Tuning an antibody against a Sphingomonadales protein

An arginine on one strand of the target meets the antibody in three ways: through its charge, its long side chain and its backbone. The target is a carboxypeptidase regulatory-like domain-containing protein from a Sphingomonadales bacterium, and the binder is an antibody Fv. All structures and binding effects here are computed, and none has been measured.

Target sequence: MLNRRKHWGAWVKGLACMGLFMGMGCSEPGPGEGGYASIQGVVMVEDWNSTFTTIVSRYPAMDERIYLVYGDDPVPGTDLRTSYNGAYRFSYLHTGRYRVYTYSDLYRPISNTPNQEPVWLDVEIQSRREQVQLDTLWIKK

Starting design: VH: QVQLQQWGAGLLKPSETLSLTCGVYGESIRRNFWSWVRQPPGKRLEWIGEIFNEAYRNYHPSLKSRVTISLDMSKNQFSLNLTSVTAADTAVYFCARNGVSVHPAFDPWGQGTLVTVSS VL: DIQMTQSPSFVSASVGDRVTITCRASQGVKNALAWYQQKPGKAPKLVIYAASNLHSGVPSRFSGSGSGTEFTLTISSLQPEDFATYYCQHTKRGGSFGQGTKLEIK

Predicted structure:
Amino acid sequence: MLNRRKHWGAWVKGLACMGLFMGMGCSEPGPGEGGYASIQGVVMVEDWNSTFTTIVSRYPAMDERIYLVYGDDPVPGTDLRTSYNGAYRFSYLHTGRYRVYTYSDLYRPISNTPNQEPVWLDVEIQSRREQVQLDTLWIKK
Amino acid sequence: QVQLQQWGAGLLKPSETLSLTCGVYGESIRRNFWSWVRQPPGKRLEWIGEIFNEAYRNYHPSLKSRVTISLDMSKNQFSLNLTSVTAADTAVYFCARNGVSVHPAFDPWGQGTLVTVSS
Amino acid sequence: DIQMTQSPSFVSASVGDRVTITCRASQGVKNALAWYQQKPGKAPKLVIYAASNLHSGVPSRFSGSGSGTEFTLTISSLQPEDFATYYCQHTKRGGSFGQGTKLEIK
Repeated sequence: MLNRRKHWGAWVKGLACMGLFMGMGCSEPGPGEGGYASIQGVVMVEDWNSTFTTIVSRYPAMDERIYLVYGDDPVPGTDLRTSYNGAYRFSYLHTGRYRVYTYSDLYRPISNTPNQEPVWLDVEIQSRREQVQLDTLWIKK
Repeated sequence: QVQLQQWGAGLLKPSETLSLTCGVYGESIRRNFWSWVRQPPGKRLEWIGEIFNEAYRNYHPSLKSRVTISLDMSKNQFSLNLTSVTAADTAVYFCARNGVSVHPAFDPWGQGTLVTVSS
Repeated sequence: DIQMTQSPSFVSASVGDRVTITCRASQGVKNALAWYQQKPGKAPKLVIYAASNLHSGVPSRFSGSGSGTEFTLTISSLQPEDFATYYCQHTKRGGSFGQGTKLEIK
């Protein structure tokens, strides 16, 4: 899916460099789309009883939203939904630092506070064509 | 009702690759988590890793660099490969089912395969 | 890593005795704990799952209790077939086993 939340300003530095020569001597773009690397992994669910005292089952997190943060950006650059077996893959990435995150349920006996918390993994892509396999993200439901 | 039967070579030289296969009978391999466990002579059971479906794998950190667990959906089997074996890898190796939708526990187990790494 | 420590490592007991085996986890595991019985040359057999639930076909003289970090397996009246090695295991995400408790006839 095309991600329109990327602002032209974020690409101007890289675009200006690429617009001059399209070749050697340009600094590498920072983390983000436009490269050849990828990050993949799996999201799994621990299904809990209502008081969060007992795990009652485990299964892949099908159709779960997962987010990719570029470098130190304050918001995710893109997001996907996991497949039927909990798998995800962010493709076409430059080298650089990334954070992959999703949300896990919190036990909340009192309302009006958030009922979820982020769970995440940090990763650095060091090679232009690197295909990174992340550890499994476990979320509570 | 579900039964596990395992096979593979039991005598290896150092630096070879351990390769074991576990056949699943009475249930589709897609339905559960499948595990490998080993037991060195006179020592405790040691969990090696587990697999679920095509995507999920989890390995013990101390073995992660040498272990691969694979599924063969068409044969209803899963396998263990452990590379670069040493005498410390001598053990009885078991496959086991670890349930998906009920409380996790290993039941049933395969019959066990003694793997000896000669010095 | 969650480490499991069993005690005692060894029990010598007579038929009819009450035996208690304990298991301590280095971190809380809620009720995600199983107990197994293993006889020489055989695969382990499930006795207790989820800390306190008796597996199908296991005699009622076996019971499990505990939560969090401390767990107990109790055999209320030992029978000859109960002499074996017993293992606890946490079942959170690729669980590890205790070192075992060997139960021998006195």

Antibody residues are marked HC (heavy chain) or LC (light chain), and unmarked residues belong to the target. Numbering is sequential along each chain, not by an antibody scheme.

That arginine, Arg58, forms a salt bridge with HC Glu50, lies against HC Phe33 and shares a backbone hydrogen bond with HC Val100. Each variant is built on the current lead and compared with it, beginning with the starting design.

Variant 1. LC N31K puts a longer, positive side chain in CDR-L1, where the asparagine rests against Thr54. The modelled interface deteriorates, and the mutation is dropped. No reliable binding pose emerges, so the contacts cannot explain why lysine fares worse in this design.

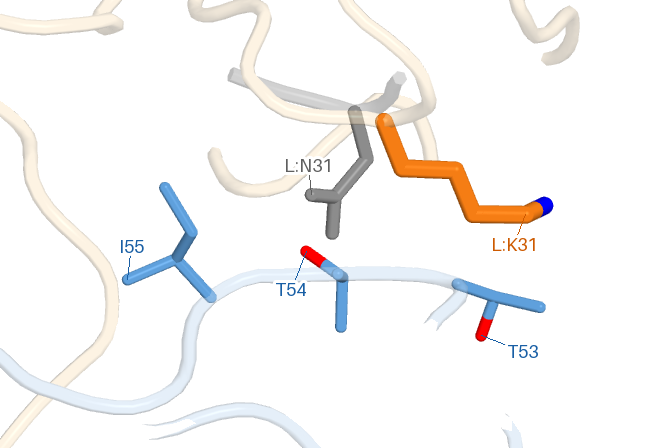
LC N31K near Thr53, Thr54 and Ile55, with the old side chain gray, the new one orange and target residues blue. These views use one predicted model apiece and draw its polar contacts as dashes; the discussion ignores those that don't recur across predictions.

Variant 2. HC H103N replaces a CDR-H3 histidine that has no consistent contact with the target. Predicted binding is about the same, and the current lead stays. The asparagine finds no steady partner either, which probably explains the indifference.

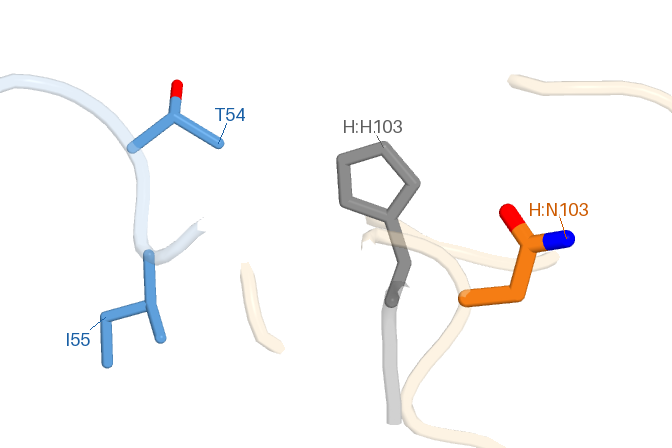
HC H103N with target Thr54 and Ile55.

Variant 3. HC A55I enlarges a CDR-H2 alanine that sits against Asn85 in a target loop. This variant is expected to be a much weaker binder and is discarded. It cannot be placed with confidence, but a plausible reading is that a space suited to a methyl group cannot take a branched isoleucine.

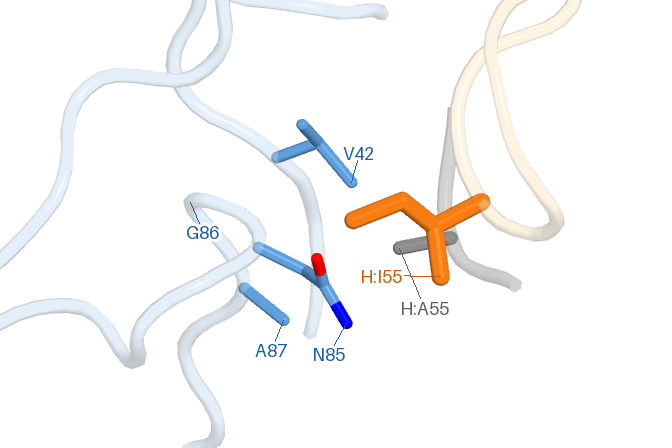
HC A55I with target Val42, Asn85, Gly86 and Ala87.

Variant 4. HC F33I/LC R93E alters both chains. HC Phe33, in CDR-H1, contacts Met44 and Arg58, while LC Arg93, in CDR-L3, forms a salt bridge with Glu46 and leans on Trp138. The modelled interface deteriorates sharply, and neither mutation is kept. The pose is uncertain. A glutamate facing Glu46 would likely be repelled, and isoleucine lacks the flat ring of phenylalanine, so either change could be responsible.

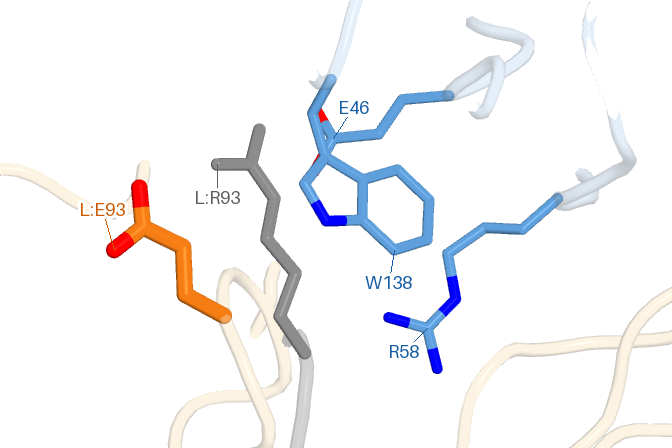
LC R93E with target Glu46, Arg58 and Trp138.

Variant 5. HC F33Y/S101R adds a hydroxyl to the ring beside Met44 and Arg58, and replaces a CDR-H3 serine that grazes Val56 and Ser57. A much weaker binder is expected, so the current lead stands. No dependable pose is found. The hydroxyl may crowd its neighbors, or the new arginine may bring bulk and positive charge too close to Arg58.

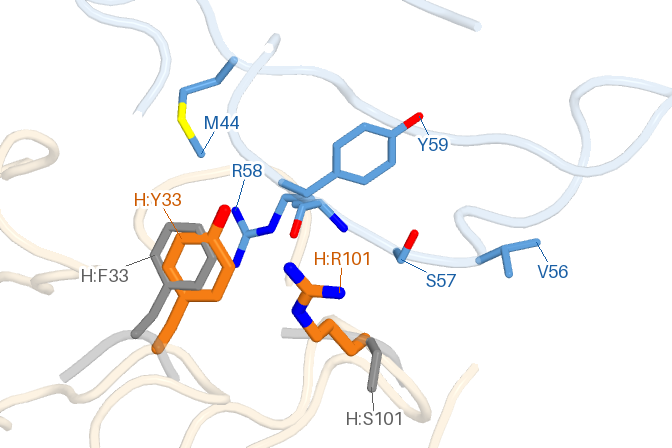
HC F33Y/S101R with target Met44, Val56, Ser57, Arg58 and Tyr59.

Variant 6. HC E50Y/F52M changes two CDR-H2 residues: the glutamate paired with Arg58 and the phenylalanine lying on Pro60. The modelled interface deteriorates greatly, and the pair is set aside. The new contacts are unresolved, but tyrosine cannot supply the negative charge of the salt bridge, and flexible methionine may cover proline less well than a ring does.

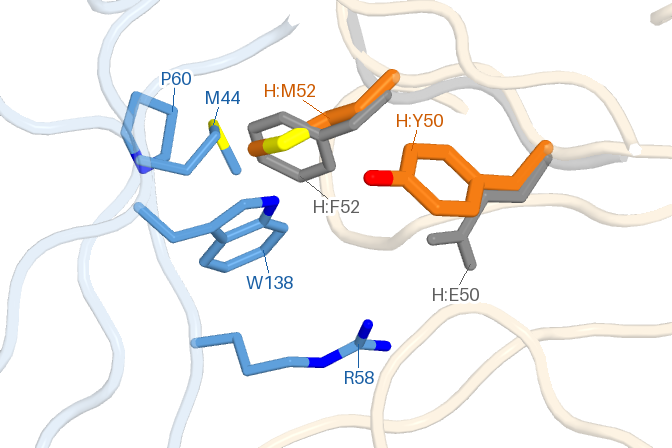
HC E50Y/F52M laid onto the earlier design's pose, with target Met44, Arg58, Pro60 and Trp138.

Variant 7. HC E50Y/N98D replaces the same salt bridge partner and makes an acid of a CDR-H3 asparagine that brushes Arg58. The result is expected to be a far weaker binder and is not kept. Again the pose is unsettled. The shared HC E50Y is a natural suspect, and the added aspartate does not appear to make up for it.

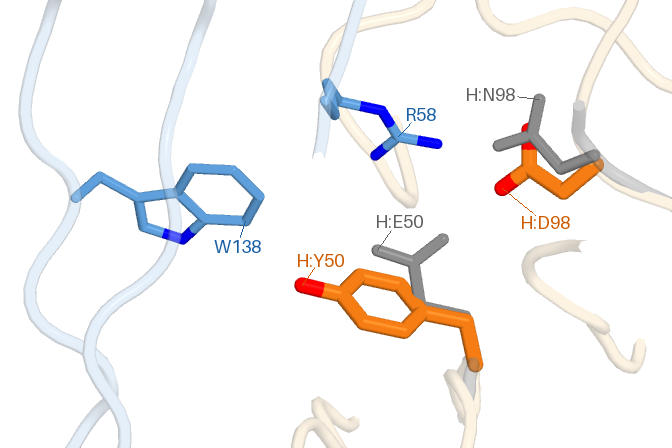
HC E50Y/N98D laid onto the earlier design's pose, with target Arg58 and Trp138.

Variant 8. LC A32V enlarges a CDR-L1 alanine with no stable target contact. The modelled interface fares about as well as before, so alanine stays. The valine reaches Ile55 and the backbone of HC Gly99 gains a hydrogen bond to Arg58, but the salt bridge from HC Glu50 is lost. These changes may cancel out.

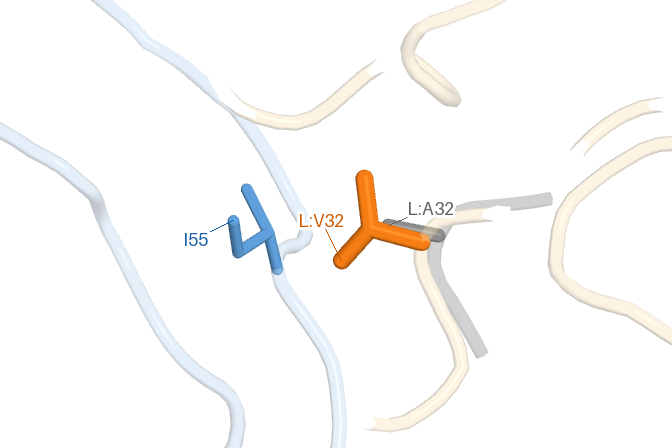
LC A32V with target Ile55.

Variant 9. HC P104Q/LC K92L replaces a CDR-H3 proline that just reaches Arg58 and a CDR-L3 lysine that skims Glu46. The modelled interface improves, and this variant becomes the current lead. HC Gln104 now packs against Arg58, while LC Leu92 lightly touches Glu46 and Ile55. Glutamine's longer reach and leucine's nonpolar surface may both help, though their effects cannot be separated.

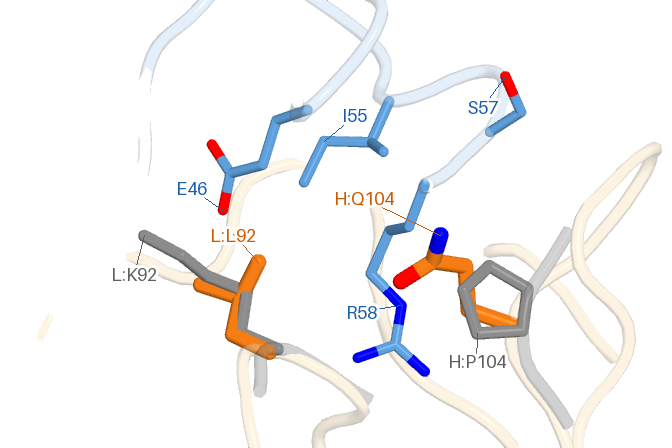
HC P104Q/LC K92L with target Glu46, Ile55, Ser57 and Arg58.

Variant 10. HC R30K/Y56N swaps a CDR-H1 arginine at the edge of Tyr84 and shrinks a CDR-H2 tyrosine nestled against Met44, Thr136 and Trp138. A much weaker binder is predicted, and both mutations are dropped. With no reliable pose to inspect, loss of the broad aromatic contact seems a likelier cause than the exchange of one positive residue for another.

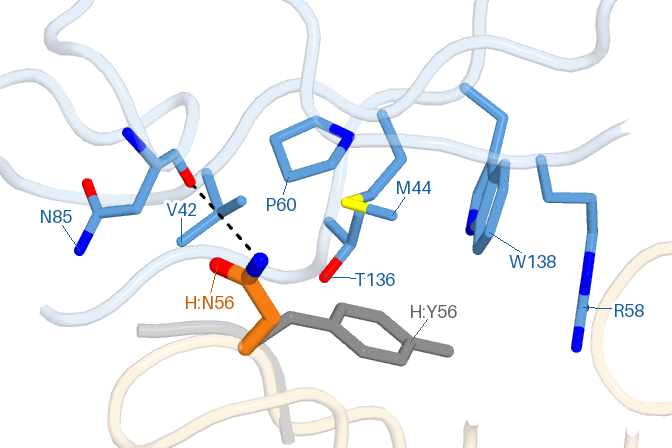
HC Y56N with target residues including Met44, Thr136 and Trp138.

Variant 11. HC N53Y/LC R93V changes a CDR-H2 asparagine in slight contact with Asn85, along with the arginine that engages Glu46 and Trp138. The modelled interface deteriorates, leaving the current lead in place. HC Tyr53 settles against Tyr84 and LC Val93 still meets Trp138, but the salt bridge to Glu46 is gone. The new packing probably does not repay that loss.

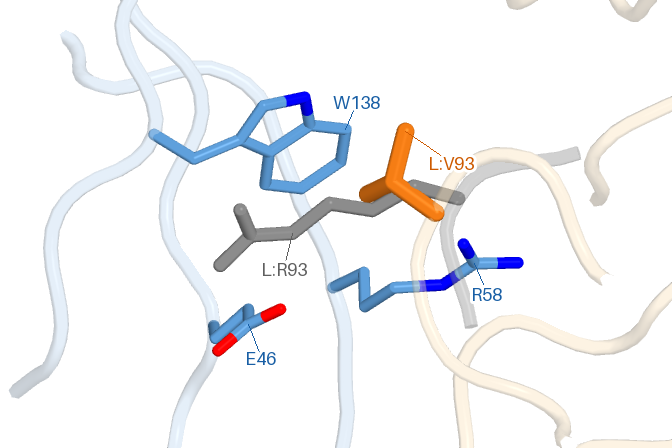
LC R93V with target Glu46, Arg58 and Trp138.

Variant 12. HC F33W/LC R93W puts tryptophan in place of both the phenylalanine on Met44 and Arg58 and the arginine on Glu46 and Trp138. This variant is expected to be a far weaker binder and is discarded. Its placement is uncertain. The larger rings may not fit, and tryptophan offers Glu46 no positive charge.

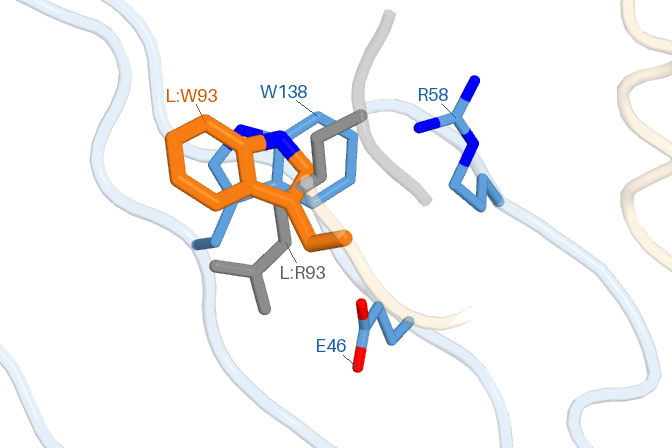
LC R93W with target Glu46, Arg58 and Trp138.

Variant 13. LC N31K is now made on the current lead carrying HC Gln104 and LC Leu92, where the asparagine touches Thr54 and hydrogen bonds to it. The modelled interface improves, and the mutation joins the current lead. LC Lys31 lies against Thr53, and their backbones share a hydrogen bond. HC His103 gains packing and a hydrogen bond with Thr54, and HC Gln104 bonds to the backbone of Val56. In exchange, HC Glu54 loses its hydrogen bond to Tyr84, and HC Val100 and HC Val102 lose their backbone bonds to Arg58 and Val56, respectively. The benefit seems to come from rearranged loop contacts, since the lysine forms no salt bridge. The same mutation was unfavorable in variant 1, which suggests it depends on one or both changes from variant 9.

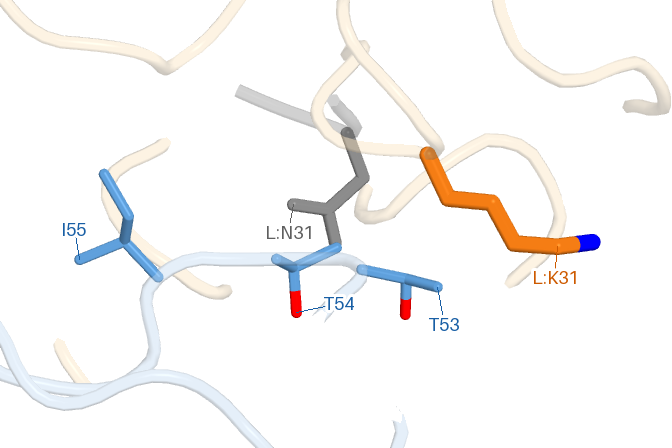
LC N31K with target Thr53, Thr54 and Ile55.

Variant 14. HC V100Q/H103N replaces a CDR-H3 valine that now only brushes Val56 and Ser57, and the histidine that bonds to Thr54 and rests on Thr54 and Val56. Expected binding changes little, and the pair is not adopted. HC Gln100 grazes Val56, while HC Asn103 stays against Thr54 and bonds to the backbone of Ile55. That bond may help offset the losses, which include HC Gln104's bond to Val56 and LC Leu92's packing on Ile55.

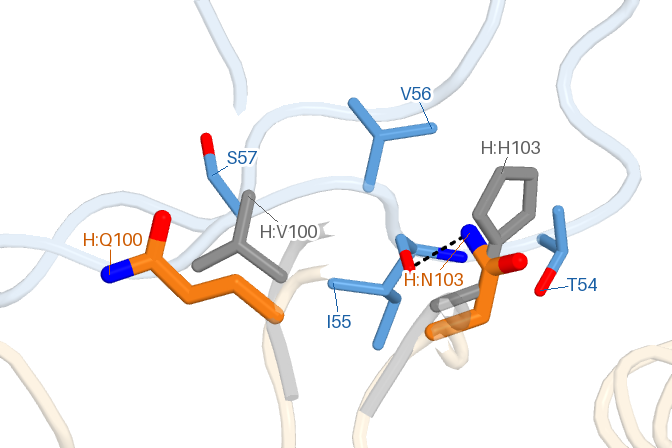
HC V100Q/H103N with target Thr54, Ile55, Val56 and Ser57.

Variant 15. HC F52Y/N98D adds a hydroxyl to the ring on Pro60 and replaces the asparagine that lightly touches Arg58 with aspartate. The modelled interface deteriorates, so neither is kept. HC Tyr52 still covers Pro60 and HC Asp98 gains a salt bridge with Arg58, so the contacts do not explain the result. The cost of stripping water from the new polar groups is one possibility.

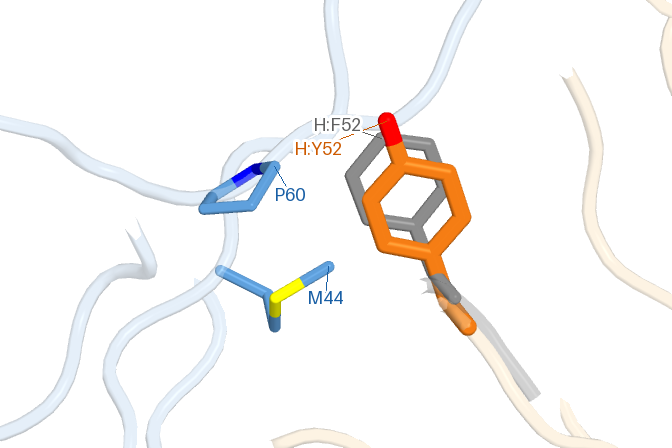
HC F52Y with target Met44 and Pro60.

The best design overall is variant 13, which carries HC P104Q and LC N31K/K92L. It is expected to be a much stronger binder than the starting design, though its interface is predicted with only moderate confidence.

Final design: VH: QVQLQQWGAGLLKPSETLSLTCGVYGESIRRNFWSWVRQPPGKRLEWIGEIFNEAYRNYHPSLKSRVTISLDMSKNQFSLNLTSVTAADTAVYFCARNGVSVHQAFDPWGQGTLVTVSS VL: DIQMTQSPSFVSASVGDRVTITCRASQGVKKALAWYQQKPGKAPKLVIYAASNLHSGVPSRFSGSGSGTEFTLTISSLQPEDFATYYCQHTLRGGSFGQGTKLEIK

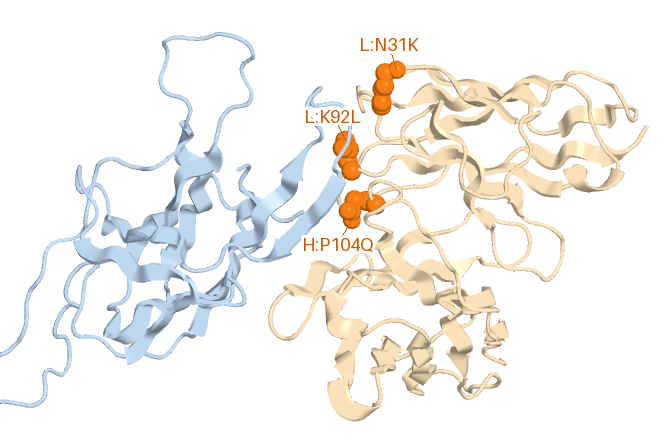
The final complex, with the target pale blue, the antibody pale orange and the side chains that differ from the start as orange spheres.

What does this target want from a binder? Around Arg58, the predictions favor an acid at HC 50, a phenylalanine at HC 33 and a glutamine at HC 104 that both packs and hydrogen bonds. They favor aromatic rings at HC 52 for Pro60 and at HC 56 for Met44, Thr136 and Trp138, plus a positive side chain at LC 93 for Glu46. These preferences are inferred from contacts and paired mutations. Framework residue HC Lys64 also pairs with Asp135, but is never varied.

Along the target loop from Phe52 to Ile55, the favored arrangement has LC Lys30 on Phe52 and Thr53, the backbones of LC Lys31 and LC Ala32 bonded to Thr53, a polar residue at HC 103 beside Thr54, and nonpolar LC Leu92 against Ile55 and nearby Trp48. Lysine at LC 31 is favored only in the design that already has HC Gln104 and LC Leu92.

The predictions argue most directly against bulk at HC 55, where alanine meets Asn85. They also disfavor combinations that remove the salt bridges to Arg58 or Glu46, or that alter the rings at HC 33, HC 52 and HC 56.